# Reading a nanobody's interface with SdhE

The target, FAD assembly factor SdhE from Bacillota: MNQENTSFEKQKKLIARRNALKLFFVRFPDEDPIFLENLSTKQYEELFDLLLLGKNLEEIKKAILDIA

The starting nanobody: EVQLLESGGGLVQPGGSLRLSCAASGFTLEDYTMYWVRQAPGKGPEWVSTIFDGDDLKYYADSVKGRFTISRDNSKNTLYLQMNSLRAEDTAVYYCAKGDGGATSIADLYRGQGTLVTVSS

This is the structural model for those sequences.
Amino acid sequence: MNQENTSFEKQKKLIARRNALKLFFVRFPDEDPIFLENLSTKQYEELFDLLLLGKNLEEIKKAILDIA
Amino acid sequence: EVQLLESGGGLVQPGGSLRLSCAASGFTLEDYTMYWVRQAPGKGPEWVSTIFDGDDLKYYADSVKGRFTISRDNSKNTLYLQMNSLRAEDTAVYYCAKGDGGATSIADLYRGQGTLVTVSS
Repeated sequence: MNQENTSFEKQKKLIARRNALKLFFVRFPDEDPIFLENLSTKQYEELFDLLLLGKNLEEIKKAILDIA
Repeated sequence: EVQLLESGGGLVQPGGSLRLSCAASGFTLEDYTMYWVRQAPGKGPEWVSTIFDGDDLKYYADSVKGRFTISRDNSKNTLYLQMNSLRAEDTAVYYCAKGDGGATSIADLYRGQGTLVTVSS
């Protein structure tokens, strides 16, 4: 089975999503997660980094929308 | 055709419990992120809870954390919200809403007609 198949890539995304969402809700416990719903693995990883850097919600949303 | 039908609301005393149901048709519920959203009289929509597609990650607004539980039954294509230890401030119309990856506000998500929960002595 190719290591880049759907199972491997889905698992990578789910791990990145889990890590980013954990930190997101620590910082913004009452924010709805609508903009987090269907990000790429790269976007979840960037979200995690921006959260660690202490960026505010507006900065985070702008940066994530600029990653395509 | 995508449809969402909420049910299970009613009048309950503080401290009581209710279980809300959201029957989905026209799509496979487990493939989408799903939301519970509530709207109290005269207020804007308020996010209550989310269950993500894939790995069943569940998140809750702080105001309901520990009291409400989101779940789904894929064999019945139905989303649930178990509400325990209800308080007067939980009074609202409750909606289930379907994620589609394109909305930028919870107010813009497709949702059903809602089910009214009234918590009063």

The site combines helical target residues (R17, R18, L21, F25, I34, E37) with a largely acidic loop, P29 to P33. The binder's CDR2 faces R17 through F25, its framework meets the loop, and CDR1 and CDR3 gather around I34 and E37. Numbering is sequential along each chain, with no antibody scheme.

Every structure and binding effect here is computed rather than measured. Swaps are always in the binder, and each mutant is compared with the parent sequence, the best design so far.

## CDR2 and CDR3 against the helices

Is predicted binding preserved in the Y59F, L109F mutant?

Prediction: No, it is reduced. Binder Y59 lies against target L21 and F25, and binder L109 against target I34. The mutant has no reliable pose, so either the lost hydroxyl or the added ring could be responsible.

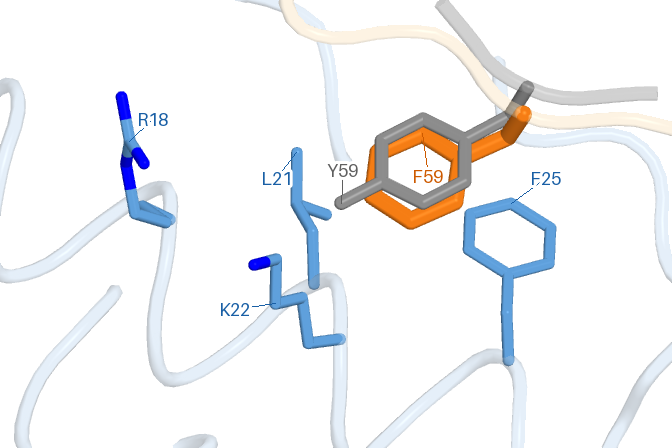
Y59F near target L21 and F25, with the old side chain gray, the new one orange and target residues blue. Each close-up shows one of several predicted models, with close polar atoms joined by dashes; the discussion ignores those that don't recur across predictions.

What is the call on G101I with S105E: keep, cut or indifferent?

Prediction: Cut; modelled binding worsens. Binder G101 makes a backbone hydrogen bond to target E37, and S105 grazes target I34. The new contacts are uncertain, but a branched side chain may restrict the loop, and glutamate may suit this acidic neighborhood poorly.

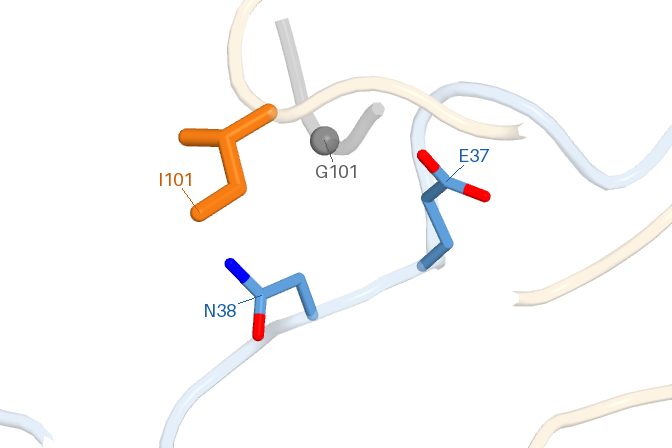
G101I beside target E37 and N38.

How does the D53R, A103S mutant compare with the parent sequence in expected affinity?

Prediction: It outperforms the parent sequence, and both swaps carry forward. Position 53 keeps its backbone hydrogen bond to target R17, trading a salt bridge there for a hydrogen bond to target N38. Position 103 still touches target I34. Neither swap can take sole credit.

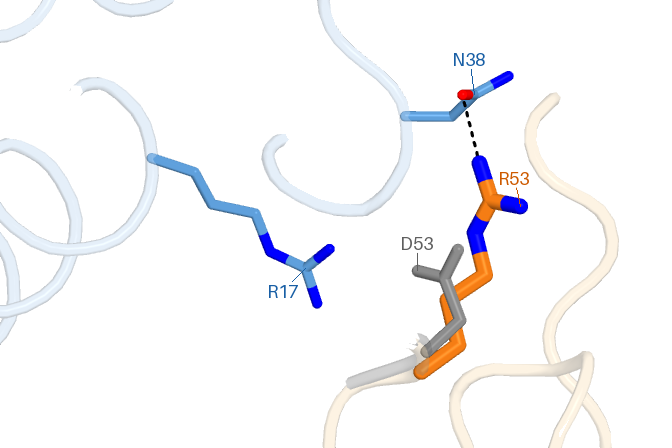
D53R with target R17 and N38.

Could L57Y with G99L cost the binder some of its modelled grip?

Prediction: Yes, the grip loosens greatly. Binder L57 rests against target R18, while G99 only brushes target E37. Both swaps add bulk, so crowding is plausible, though no dependable pose confirms it.

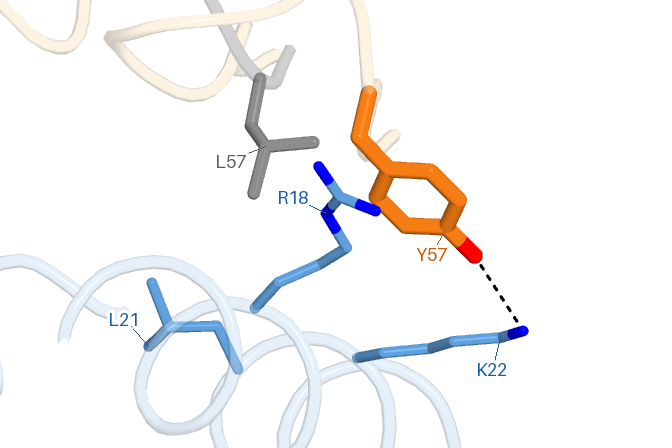
L57Y near target R18, L21 and K22.

Should D56G with S103A go into an affinity-maturation round?

Prediction: No; the pair seems to undermine computed binding. Neither residue at 56 steadily contacts the target, and 103 stays against target I34, so the contacts leave this loss unexplained.

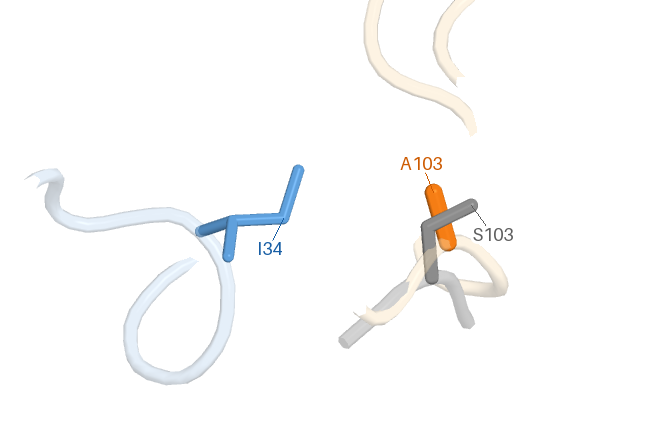
S103A beside target I34.

## The patch at target L21 and F25

How does Y59W with D100Y rate as a modification?

Prediction: Very harmful, most likely. Binder Y59 covers target L21 and F25, and D100 has a backbone hydrogen bond to target E37. The mutant cannot be placed with confidence; its larger rings may not fit.

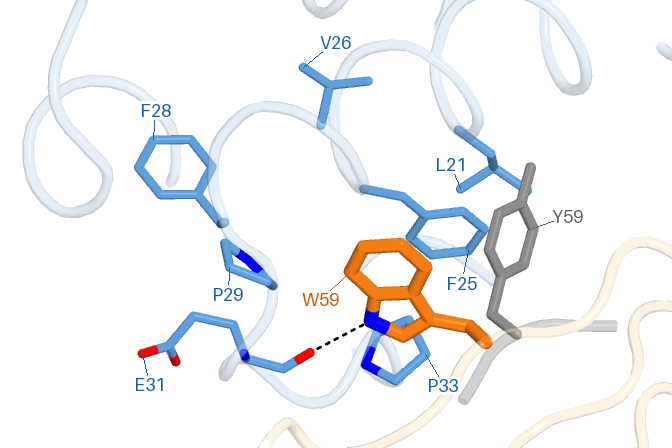
Y59W among target L21, F25, P29 and P33.

Is predicted binding preserved with T33K and Y59M?

Prediction: No, it is sharply reduced, and the pose becomes uncertain. Binder T33 sits against target E37, where lysine might seem a natural partner. Its length may outweigh that attraction, or flexible methionine may be a poor substitute for the flat ring against target F25.

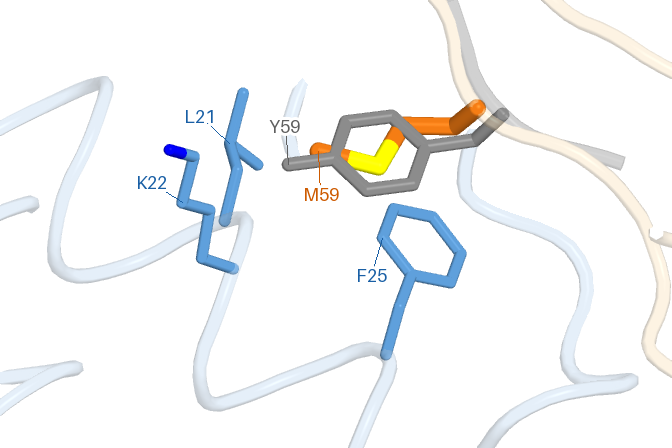
Y59M near target L21, K22 and F25.

Keep, cut or indifferent: Y59W with S103D?

Prediction: Cut; modelled binding worsens greatly, leaving no trustworthy pose. A second large loss involving tryptophan suggests it suits target L21 and F25 less well than tyrosine. However, S103D also puts a charge where serine meets hydrophobic target I34.

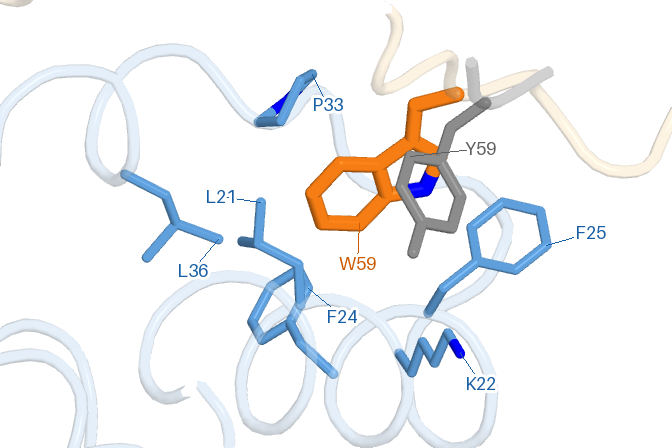
Y59W with target L21, F25, P33 and L36.

## Around target R17, I34 and N38

How does the R53D, A107S mutant compare in expected affinity?

Prediction: It closely matches the parent sequence, which stays in place. Aspartate regains the salt bridge to target R17 and gives up the hydrogen bond to target N38, possibly an even trade. Position 107 has no steady contact either way.

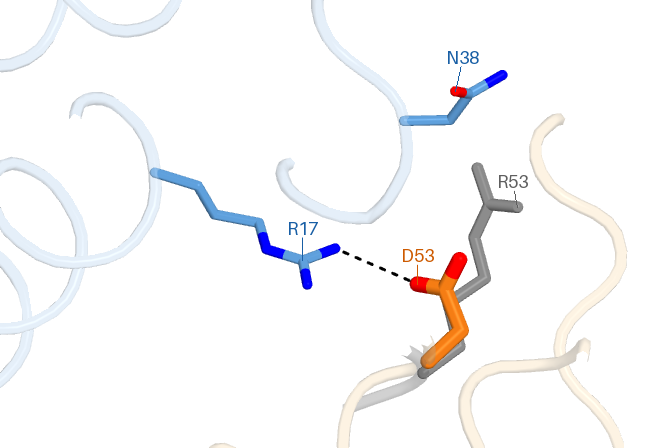
R53D with target R17 and N38.

Could R53A with S103A cost the binder some modelled grip?

Prediction: No, the grip stays about as before, and neither swap is retained. The bond to target N38 goes, but the backbone bond to R17 and the packing against I34 survive. Arginine at 53 therefore looks dispensable.

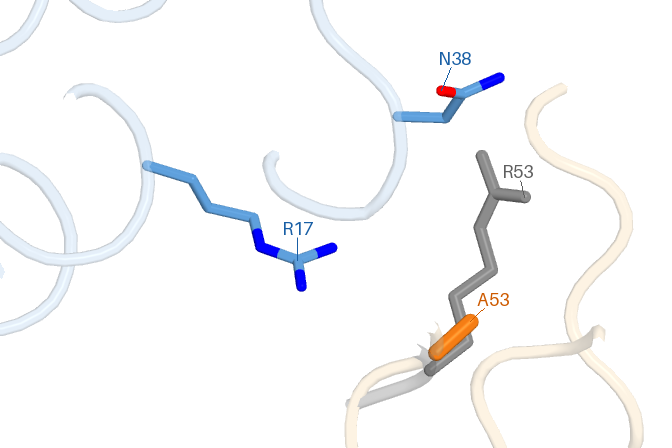
R53A near target R17 and N38.

Should G101A with S103M go into affinity maturation?

Prediction: No; the pair seems to undermine computed binding severely. Binder G101 and S103 are small residues touching target E37 and I34, respectively. No clear pose emerges, but this part of CDR3 may lack room for larger ones.

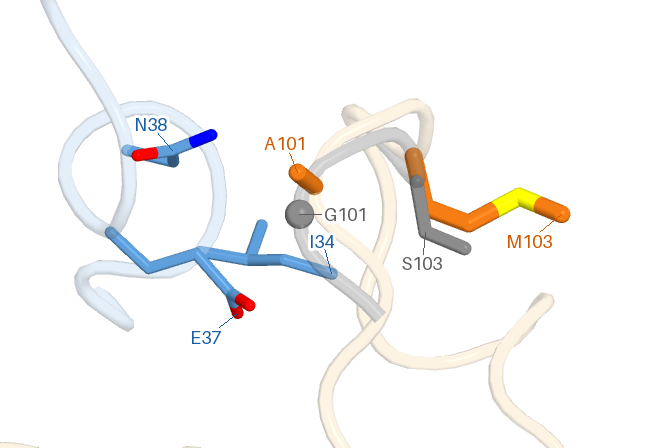
G101A and S103M beside target I34, E37 and N38.

How does Y35E with S105A rate?

Prediction: Very harmful, most likely, with no reliable placement. Binder Y35 lies against target P33 and I34 and hydrogen-bonds to E37, whereas binder S105 hardly reaches I34. Glutamate removes the ring and may repel E37, making it the likelier cause.

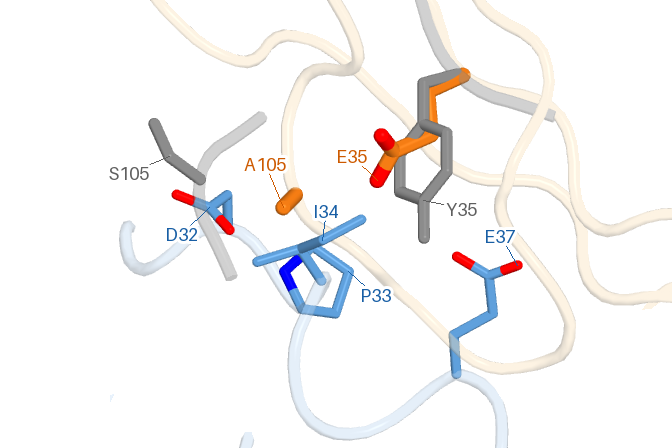
Y35E and S105A, laid onto the parent sequence's pose, with target D32, P33, I34 and E37.

Is predicted binding preserved with F52Y and D100Q?

Prediction: No, it falls steeply, and the new contacts are unresolved. Binder F52 nestles among target R17, L21 and P33, where a hydroxyl may be costly to bury. D100Q could also disturb the backbone bond to target E37.

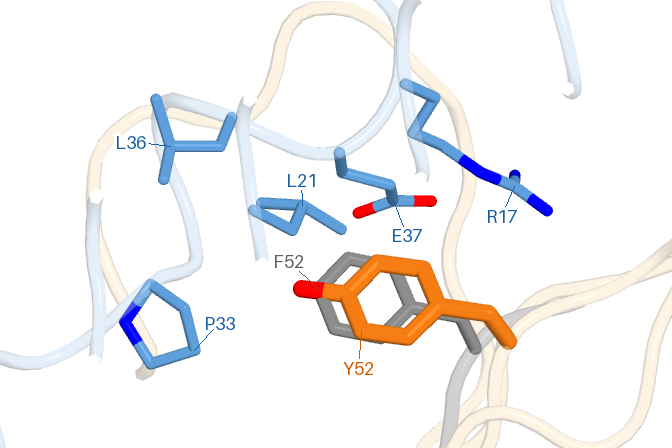
F52Y among target R17, L21 and P33.

What is the call on R53Y with K58I: keep, cut or indifferent?

Prediction: Keep; modelled binding improves, and both swaps join the parent sequence. Tyrosine preserves the bonds to target R17 and N38 and adds packing against N38. A ring with a polar tip plausibly suits this spot, although K58I, with no steady contact before or after, may help indirectly.

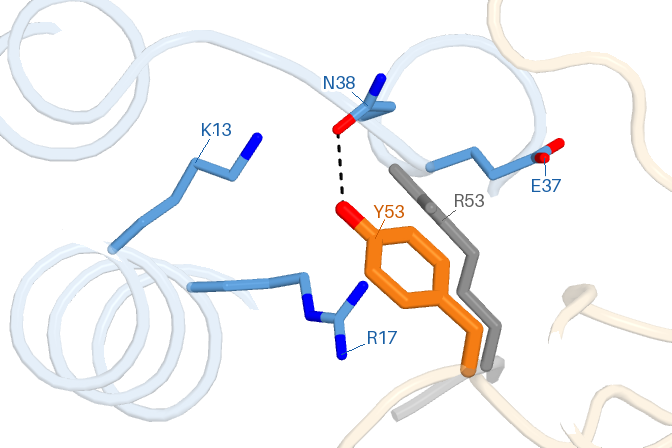
R53Y with target K13, R17, E37 and N38.

How does the Y53D, A107S mutant compare in expected affinity?

Prediction: It falls short of the parent sequence. The salt bridge to target R17 returns, but the bond and packing with N38 disappear; 107 still makes no steady contact. The same replacements are neutral when 53 starts as arginine, which suggests that tyrosine itself contributes.

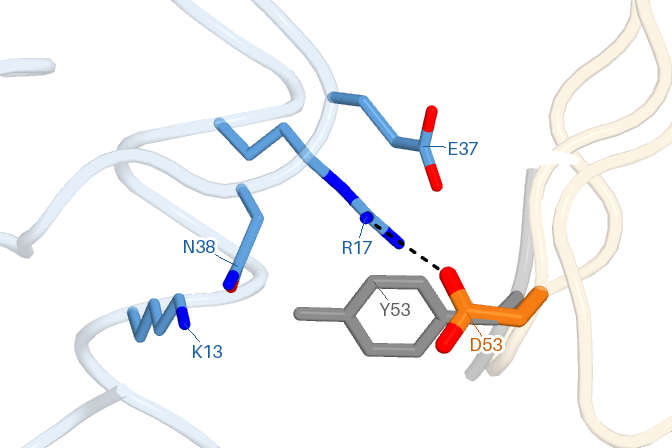
Y53D near target K13, R17, E37 and N38.

## CDR3 and the aromatic center

Could G102D with A107S cost the binder some modelled grip?

Prediction: No, the grip tightens, and both swaps carry forward. Neither position steadily touches the target before or after, so the effect appears indirect, perhaps through loop shape. Binder Y53, T104 and I106 gain packing against target E37, F35 and I34, respectively, while binder Y35 leaves target P33 and binder S103 leaves I34.

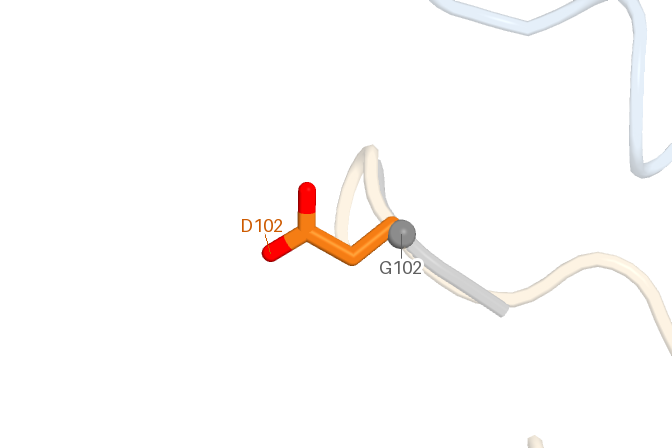
G102D, with no target residue close enough to draw.

Should T50M with G99N go into affinity maturation?

Prediction: No; computed binding seems to suffer badly. Binder T50 meets target P33, and G99 skims target E37. Longer side chains may overfill these spaces, though the mutant yields no convincing pose to check.

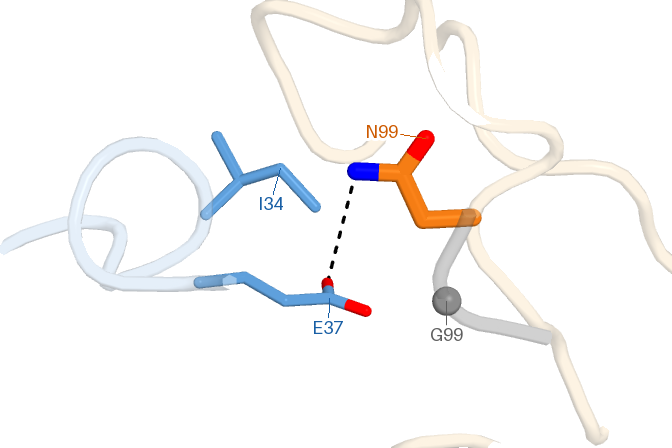
G99N near target I34 and E37.

How does F52W with Y53G rate?

Prediction: Very harmful, most likely. Tryptophan keeps phenylalanine's partners, but glycine only grazes target R17, losing tyrosine's hydrogen bonds to K13, R17 and N38 and its packing against E37 and N38. Binder T104 also leaves target F35. New contacts from binder Y35 to target E37 and binder D55 to target R18 apparently cannot compensate.

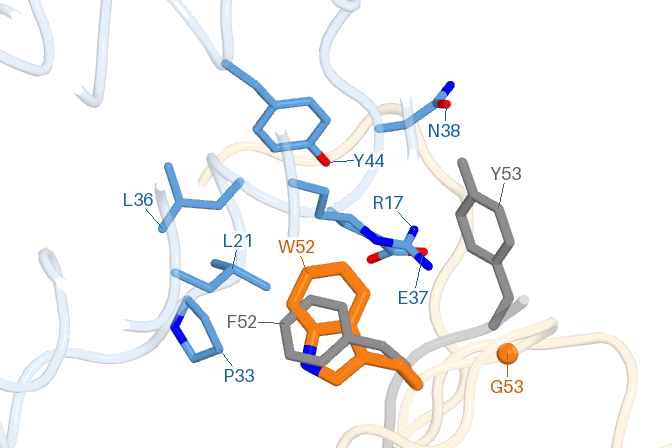
F52W and Y53G among target R17, L21, P33, E37 and N38.

Is predicted binding preserved with T33N and Y59F?

Prediction: No, it is greatly reduced. Both positions keep their partners, F59 adds target K22, and binder Y35 regains target P33. The cost may lie elsewhere: binder Y53 loses its contacts with target E37 and N38, and binder D100 comes close to the similarly charged E37.

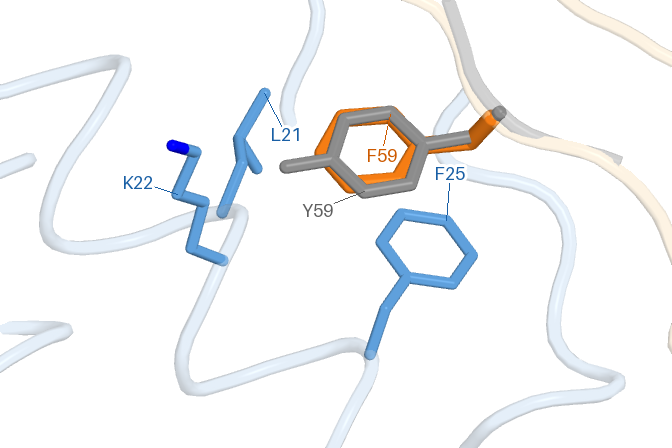
Y59F with target L21, K22 and F25.

## What the SdhE surface wants

The best design overall: EVQLLESGGGLVQPGGSLRLSCAASGFTLEDYTMYWVRQAPGKGPEWVSTIFYGDDLIYYADSVKGRFTISRDNSKNTLYLQMNSLRAEDTAVYYCAKGDGDSTSISDLYRGQGTLVTVSS

It carries D53Y, K58I, G102D, A103S and A107S. Its predicted binding is far better than the starting nanobody's, with moderate confidence in the modelled interface.

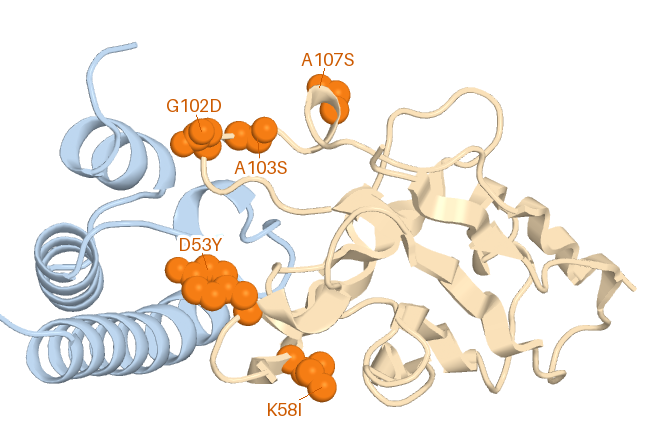
The whole final complex, target pale blue and binder pale orange, with side chains that differ from the start as orange spheres.

The predictions favor an aromatic center: binder F52 against target R17, L21 and P33, Y59 against L21 and F25, and Y35 against I34 with a hydrogen bond to E37. Binder W47, never swapped, spans target F25 and the acidic loop. At 53 they favor tyrosine, which both packs and hydrogen-bonds around target N38, over a salt bridge to R17.

Around this center, they favor keeping binder T33, T50, G99, G101 and S103 small, with L57 against target R18 and I106 and L109 against target I34. Swaps outside direct contact, such as G102D with A107S, can also help.

They disfavor added bulk at the small positions, acid in place of Y35, and even conservative replacements of F52 or Y59. Because every mutant pairs two swaps, these cautions are firmer for the combinations than for any single residue.